# Fitting a nanobody to a strand-and-helix surface of toxin YoeB

A surface that mixes charged and greasy side chains asks two things of a binder: it must cover the nonpolar atoms, and it must compensate any polar group that it pulls away from water. This site on toxin YoeB, from the Microgenomates group, poses that problem across an N-terminal strand and the neighboring helices. Our binder is a 124-residue nanobody. The structures are all modeled, so every effect on binding is a prediction rather than a measurement.

Target sequence: MITLVRSQRFENERKKFVKNSPQRAENLIKSLQRFVGNPRHPGLHIEKLQGSKIWTIRIDLGNRIFFLWINQTTALLIDIGQHDKYRQY

Starting nanobody: DVQLVESGGGLVQPGGSLRLSCAASGRTSDIFAMGWFRQAPGKEREFIGAIDVDLGILYYAVSEKGRFTISRDNSKNTLYLQMNSLRPEDTAVYYCAAMRESPDVNIADHYDYWGQGTLVTVSS

Backbone model:
């Protein structure tokens, strides 16, 4: 079981991401629920960004959750946005 | 300022089912997560599972694979624990708990509010 810690930046970006989009809200929750239950689920498309401690989880075609491992079972959610946001990391 | 009241405990035969309820009242707007714990006589309190109130993310202890289901009725501020395929080892006092802020939902010391508990006895 993975536990989640949500940073203030993640919360701010989540609210923007799901604003007026029930589909995005549903997809985000689905991705997080899969991750908590099985971080090796193939549908997550988890990737580690090259040269970084930052990892991504796929929400949909264009959108990703950005996170760090605090330890083997705890993930810090740091950001959410389009896949090209990785350039900021 | 938050009160939690569990109900639904009782005596059940092995293989049976029970549904526990936890009614939350008071200042519930500050709750980040709600969870279920249990404590058998002479043992430490054990995490069963939890739900993130805002997102509805569900967390389950690995040992409870597929037998227990947590759900929440937002309109009634009520947390549920559906227990299936019950075994004598499930005999314990079951506690509902709530936390205001915490990174780890599986750690009892992080929970700020606790119910009084409801006894579940699994015996033939």
């Amino acid at each position: 079981m993975i536990t989640l810690v949500r940073s203030q930046r993640f919360e701010n970006e989540r609210k923007k991401f799901v604003k007026n989009s029930p589909q995005r809200a549903e997809n985000l929750i689905k991705s997080l629920q899969r991750f908590v239950g099985n971080p090796r689920h193939p549908g997550l498309h988890i990737e580690k960004l090259q040269g970084s401690k930052i990892w991504t989880i796929r929400i949909d075609l264009g959108n990703r959750i950005f996170f760090l491992w605090i330890n083997q079972t705890t993930a810090l959610l740091i950001d959410i946005g389009q896949h090209d946001k990785y350039r900021q990391y | 300022d938050v009160q939690l009241v569990e109900s639904g405990g009782g005596l059940v035969q092995p293989g049976g089912s029970l549904r526990l309820s936890c009614a939350a009242s008071g200042r519930t707007s500050d709750i980040f997560a709600m969870g279920w714990f249990r404590q058998a006589p002479g043992k430490e309190r054990e995490f069963i599972g939890a739900i993130d109130v805002d997102l509805g993310i569900l967390y389950y202890a690995v040992s409870e694979k597929g037998r227990f289901t947590i759900s929440r009725d937002n309109s009634k501020n009520t947390l549920y624990l559906q227990m299936n395929s019950l075994r004598p080892e499930d005999t314990a006092v079951y506690y509902c708990a709530a936390m205001r802020e915490s990174p780890d939902v599986n750690i009892a010391d992080h929970y700020d509010y606790w119910g009084q508990g409801t006894l579940v006895t699994v015996s033939s």

Numbering runs sequentially along each chain and follows no antibody scheme. At the start, the binder's Phe32 in CDR1 and Asp52 and Leu55 in CDR2 gather around target Arg6. Further along CDR2, Ile57, Leu58 and Tyr59 meet the target's helical stretch from Ile29 to Val36, while CDR3 and framework Phe47 lie against its N-terminal residues. Each step makes one substitution in the best design so far, the incumbent.

## Step 1: p.Tyr59Gln

For the p.Tyr59Gln variant, the predicted strength of binding shrinks sharply. In the incumbent, this CDR2 tyrosine rests against target Met1, Thr3 and Val36, spanning the N-terminus and a helix. With glutamine, the nanobody cannot be placed reliably. Glutamine can still form hydrogen bonds, so what is missed is probably the broad face of the ring.

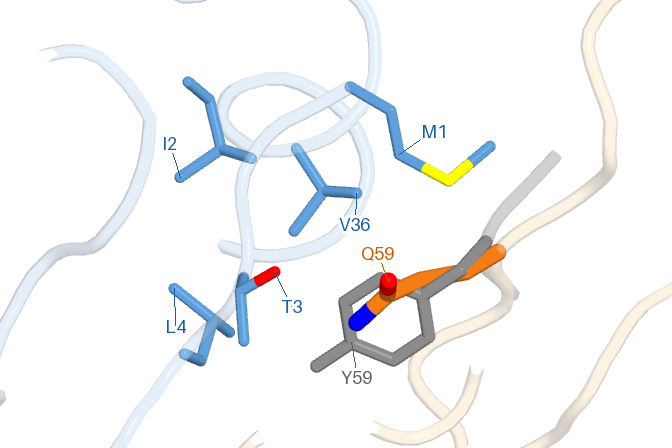
The p.Tyr59Gln site, with the old side chain in gray, the new one in orange, and target Met1, Ile2, Thr3, Leu4 and Val36 in blue. In every panel, a dashed line is a polar contact in that particular model; only those that persist from model to model count as bonds in the text.

## Step 2: p.Val105Asp

Within CDR3, p.Val105Asp is predicted to strongly disfavor binding to the target. The valine only grazes target Thr3, yet the aspartate variant has no dependable binding mode. So light a contact hardly explains the loss, though a carboxylate may be costly to desolvate here or may disturb the loop.

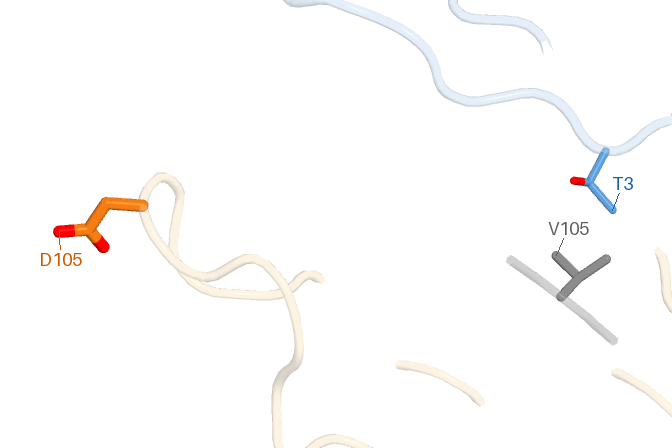
The p.Val105Asp variant laid onto the incumbent's pose, beside target Thr3.

## Step 3: p.Phe32Asp

Per the model, p.Phe32Asp probably impairs recognition of the target severely. The binder's phenylalanine lies against target Arg6, and although an aspartate could in principle pair with that arginine, no convincing complex emerges. I infer that the ring offers a packing surface that a short acid cannot replace.

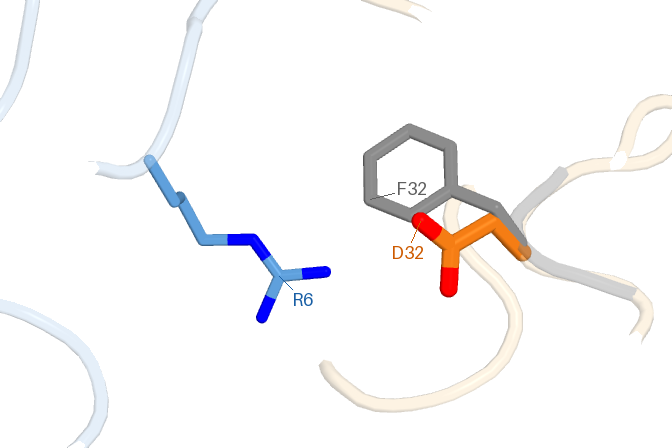
The p.Phe32Asp variant superposed on the incumbent's pose, with target Arg6.

## Step 4: p.Asp104Pro

Against the target, the p.Asp104Pro variant is predicted to perform better than the incumbent. CDR3 gives up the aspartate's hydrogen bond to target Thr3, and the proline settles against target Val5. A nonpolar ring suits a valine neighbor, and proline may also restrain the loop in a useful shape. This substitution is carried forward.

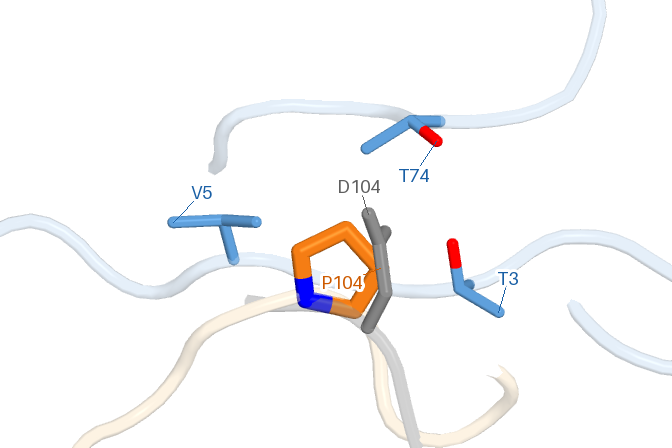
The p.Asp104Pro site with target Thr3, Val5 and Thr74.

## Step 5: p.Asp52Gln

With p.Asp52Gln, the computed strength of binding falls steeply. Binder Asp52 forms a salt bridge with target Arg6, whereas the glutamine variant finds no well-defined position on the target. An amide can accept a hydrogen bond from arginine but cannot balance its charge, which is the likely trouble.

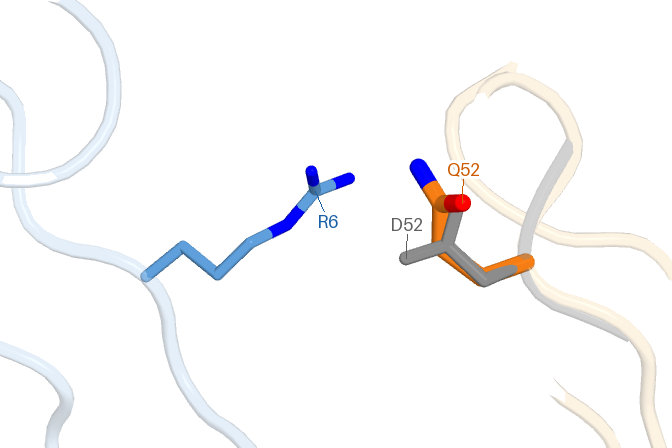
The p.Asp52Gln variant laid onto the incumbent's pose, near target Arg6.

## Step 6: p.Phe32Glu

In CDR1, p.Phe32Glu heavily disfavors binding in the model. The glutamate does reach target Arg6, replacing the ring's packing with a salt bridge. An ion pair must pay for the water it displaces, however, and this arginine already has a partner in the incumbent's Asp52. The new bridge is apparently worth much less than the aromatic contact.

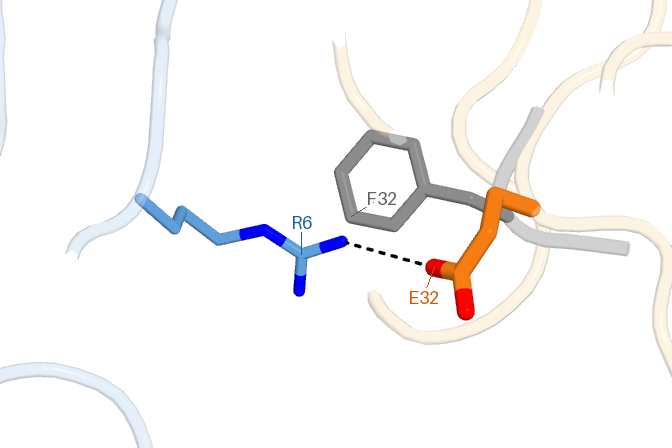
The p.Phe32Glu site with target Arg6.

## Step 7: p.Leu55Glu

The model suggests that p.Leu55Glu greatly impairs recognition of the target. This CDR2 leucine leans on target Arg6 and Arg14, and with glutamate the docking becomes uncertain. Arginine carries a hydrocarbon stem as well as a charged tip, so a nonpolar neighbor may serve it better here than an opposite charge.

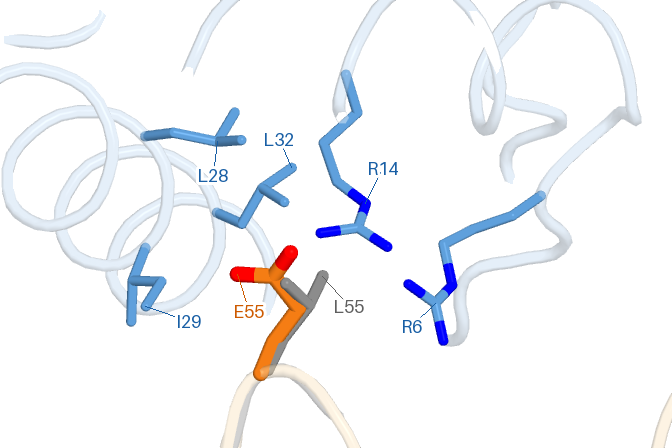
The p.Leu55Glu variant overlaid on the incumbent's pose, with target Arg6, Arg14, Leu28, Ile29 and Leu32.

## Step 8: p.Asp109Arg

The p.Asp109Arg variant outperforms the incumbent in predicted binding. Neither side chain at this CDR3 position keeps a lasting contact with the target, so the contacts do not explain the gain. Reversing the charge might alter the loop's conformation or the nanobody's overall electrostatics. Arg109 joins Pro104 in the incumbent.

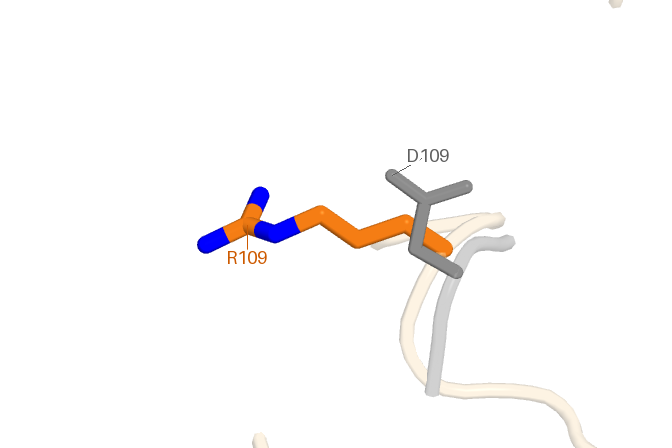
The p.Asp109Arg site, with no target residue near enough to be drawn.

## Step 9: p.Phe32Asp in a new background

When p.Phe32Asp is made alongside Pro104 and Arg109, the predicted strength of binding again drops far below the incumbent's. The ring's contact with target Arg6 disappears, and the aspartate holds on to nothing in its place. Both acids have now fared badly here, with or without a salt bridge, which points to the lost ring as the common cause.

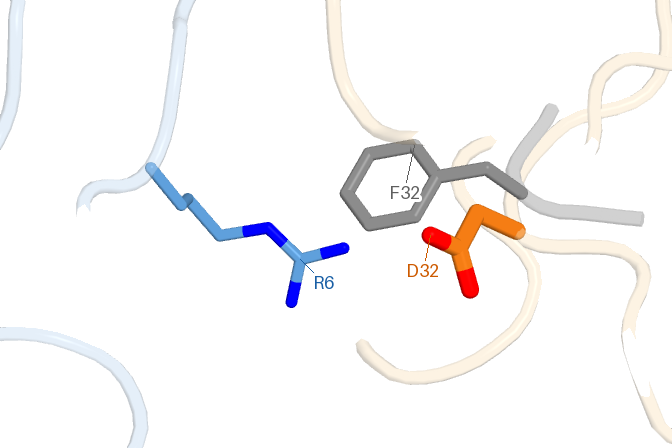
The p.Phe32Asp site with target Arg6.

## Step 10: p.Pro103Ile

Within CDR3, p.Pro103Ile is predicted to favor binding. By now the proline only brushes target Leu4 and Val5, and isoleucine does the same, leaving no clear explanation in the contacts. Perhaps a β-branched residue suits the backbone next to the binder's Pro104 better than another proline does. Ile103 is kept.

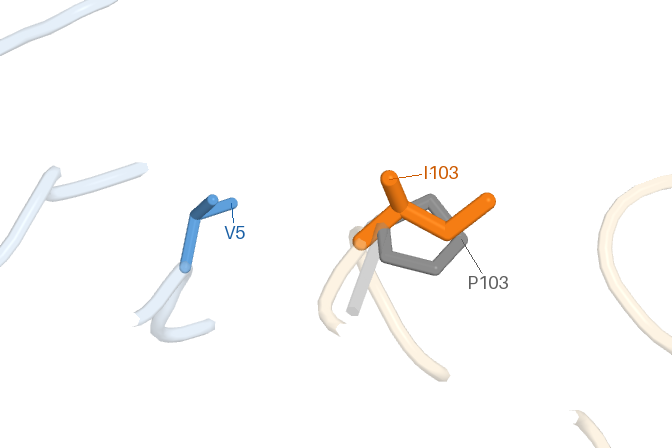
The p.Pro103Ile site with target Val5.

## Step 11: p.Asp52Glu

Per the model, p.Asp52Glu probably enhances recognition of the target. The salt bridge to target Arg6 survives, and the neighbors in CDR2 gain contacts: binder Asp54 now forms salt bridges with target Arg6 and Arg14, and binder Leu55 reaches target Ile29.

The extra methylene plausibly lets the loop seat itself differently while preserving the ion pair. Glutamine has about the same reach and fared far worse than aspartate, albeit in an earlier background, so length seems to help only when the charge remains. Glu52 enters the incumbent.

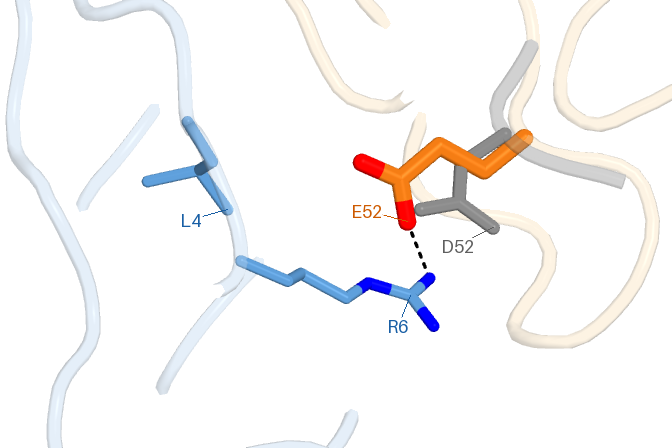
The p.Asp52Glu site with target Leu4 and Arg6.

## Step 12: p.Tyr59Ile

Against the target, the p.Tyr59Ile variant is expected to perform far worse than the incumbent. The tyrosine's packing across target Met1, Thr3 and Val36 gives way to a complex too uncertain to interpret. Since neither polar glutamine nor greasy isoleucine can stand in, the position likely depends on tyrosine's size and flat shape, possibly with help from its hydroxyl.

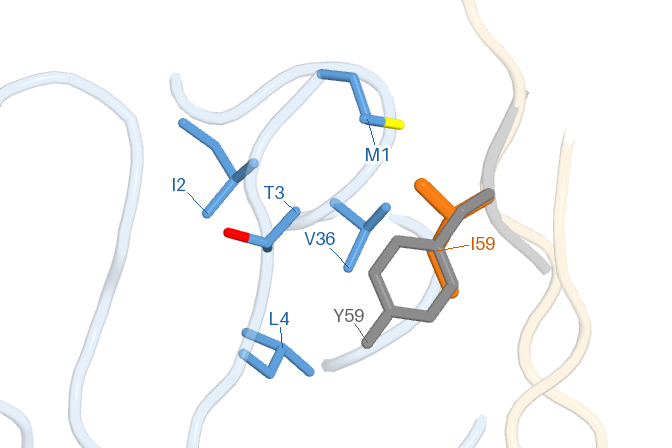
The p.Tyr59Ile variant laid onto the incumbent's pose, with target Met1, Ile2, Thr3, Leu4 and Val36.

## Step 13: p.Ser102Ile

For the p.Ser102Ile variant, modeled binding weakens greatly. This CDR3 serine sits against target Arg6 and hydrogen-bonds to its backbone. Isoleucine still touches the arginine but has no hydroxyl for that bond, and binder Phe32 loses its own contact with Arg6. The added bulk probably disrupts a closely fitted cluster.

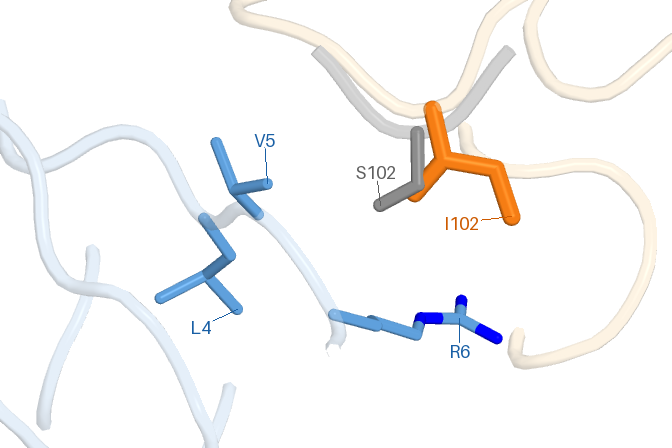
The p.Ser102Ile site with target Leu4, Val5 and Arg6.

## Step 14: p.Ile107Pro

In CDR3, p.Ile107Pro disfavors predicted binding, though less drastically than the preceding substitution. Neither residue engages the target persistently, so the cause is presumably indirect. Proline removes a backbone NH and restricts the chain's geometry, which this part of the loop may not accommodate.

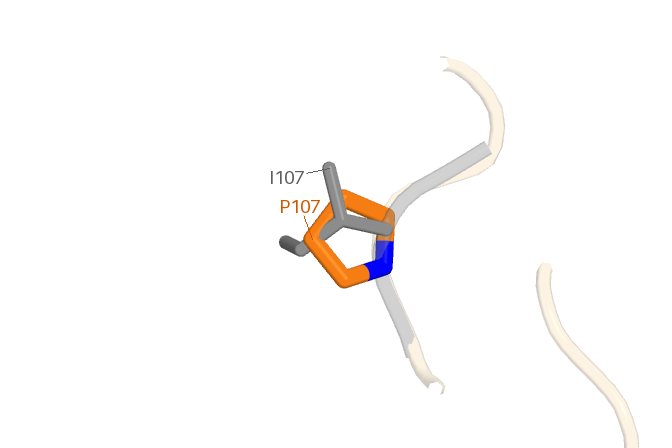
The p.Ile107Pro site, where no target residue lies close enough to be shown.

## Step 15: p.Asp54Arg

By the model's account, p.Asp54Arg probably does severe harm to recognition. Binder Asp54 pairs with target Arg6 and Arg14 while lying near the like charge of target Glu11. An arginine might have suited that glutamate, but the variant yields no trustworthy arrangement. Losing the salt bridges and facing the target's arginines with a positive charge likely outweighs any relief.

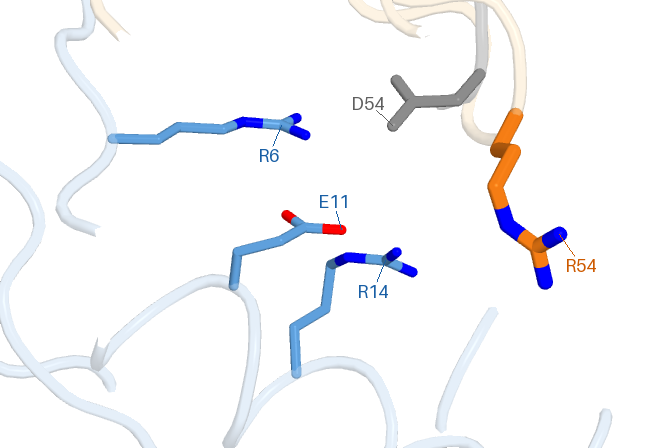
The p.Asp54Arg site with target Arg6, Glu11 and Arg14.

## Step 16: p.Val105His

The p.Val105His variant falls far short of the incumbent in computed binding. Histidine makes fuller contact with target Thr3 than valine does, but binder Ser102 stops packing against target Arg6. I suspect that the larger side chain gains its local contact by shifting CDR3 away from a more valuable one.

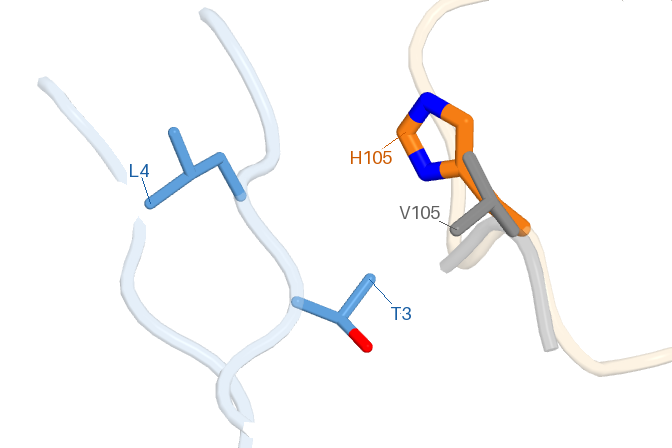
The p.Val105His site with target Thr3 and Leu4.

## Step 17: p.Ile57Phe

With p.Ile57Phe, the predicted strength of binding shrinks dramatically. The CDR2 isoleucine fits against target Ile29, Leu32 and Gln33, and phenylalanine keeps Leu32 and Gln33 while trading Ile29 for Leu4. Elsewhere, packing is lost between binder Tyr59 and target Met1, binder Ser102 and target Arg6, and binder Pro104 and target Thr3. The ring appears to act as a wedge, loosening the interface well beyond its own position.

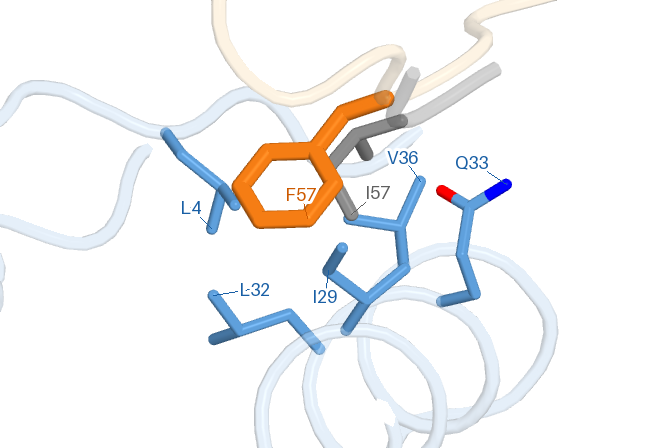
The p.Ile57Phe site with target Leu4, Ile29, Leu32, Gln33 and Val36.

## Step 18: p.Val105Ser

Within CDR3, p.Val105Ser is predicted to disfavor binding strongly. Valine makes only glancing contact with target Thr3, yet with serine the model cannot settle on a complex. Charged, larger and smaller polar replacements have all fared badly, suggesting that valine's compact, nonpolar shape supports the loop itself.

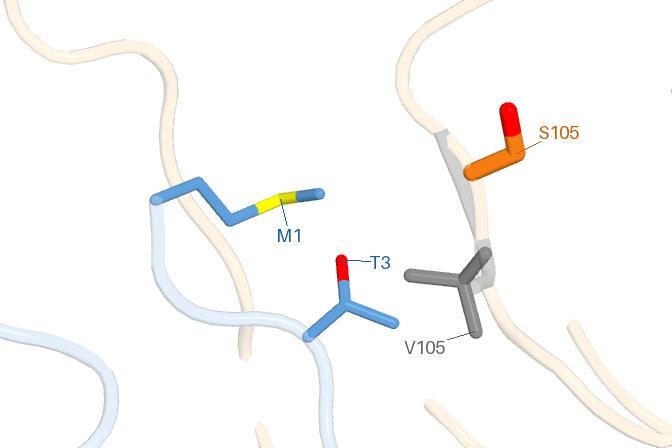
The p.Val105Ser site with target Met1 and Thr3.

## The design with p.Asp52Glu, p.Pro103Ile, p.Asp104Pro and p.Asp109Arg

The best design overall carries these four substitutions. It ranks far above the start in predicted binding, and its interface is modeled with confidence.

Final nanobody: DVQLVESGGGLVQPGGSLRLSCAASGRTSDIFAMGWFRQAPGKEREFIGAIEVDLGILYYAVSEKGRFTISRDNSKNTLYLQMNSLRPEDTAVYYCAAMRESIPVNIARHYDYWGQGTLVTVSS

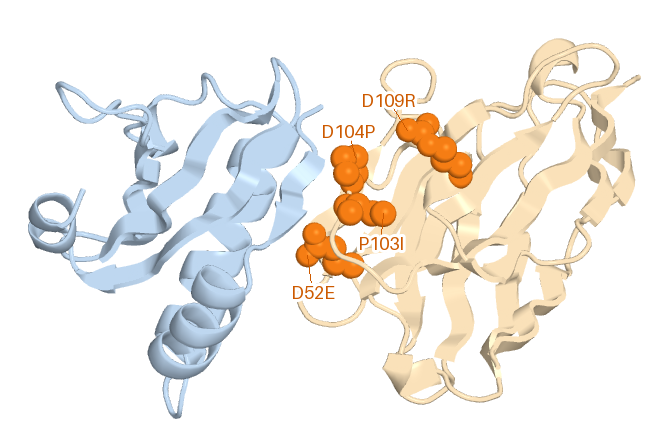
The whole final complex, with the target in pale blue, the binder in pale orange, and the side chains that differ from the start as orange spheres.

## What this target wants from a binder

The predictions favor surrounding target Arg6 with several kinds of chemistry. The binder supplies an aromatic ring at 32, a nonpolar leucine at 55, a small hydrogen-bonding serine at 102, and acids at 52 and 54. Glutamate is preferred at 52, while Asp54 also pairs with target Arg14.

Along the target's helix and N-terminus, they favor close fit: isoleucine at binder position 57 and tyrosine at 59. Binder Phe47 and Asn106 touch target Met1, and the backbone of binder Leu58 hydrogen-bonds to target Gln33, though no step tests these positions. In CDR3, the preferred residues are Pro104, lying against target Thr3 and Val5, and Ile103, Val105, Ile107 and Arg109, which seem to matter with little or no direct contact.

The predictions argue against replacing the binder's Phe32 or Leu55 with an acid merely because an arginine is near, and against neutralizing position 52 or reversing the charge at 54. They also disfavor removing the ring at 59, adding bulk at 57 or 102, and placing a polar residue at 105 or a proline at 107.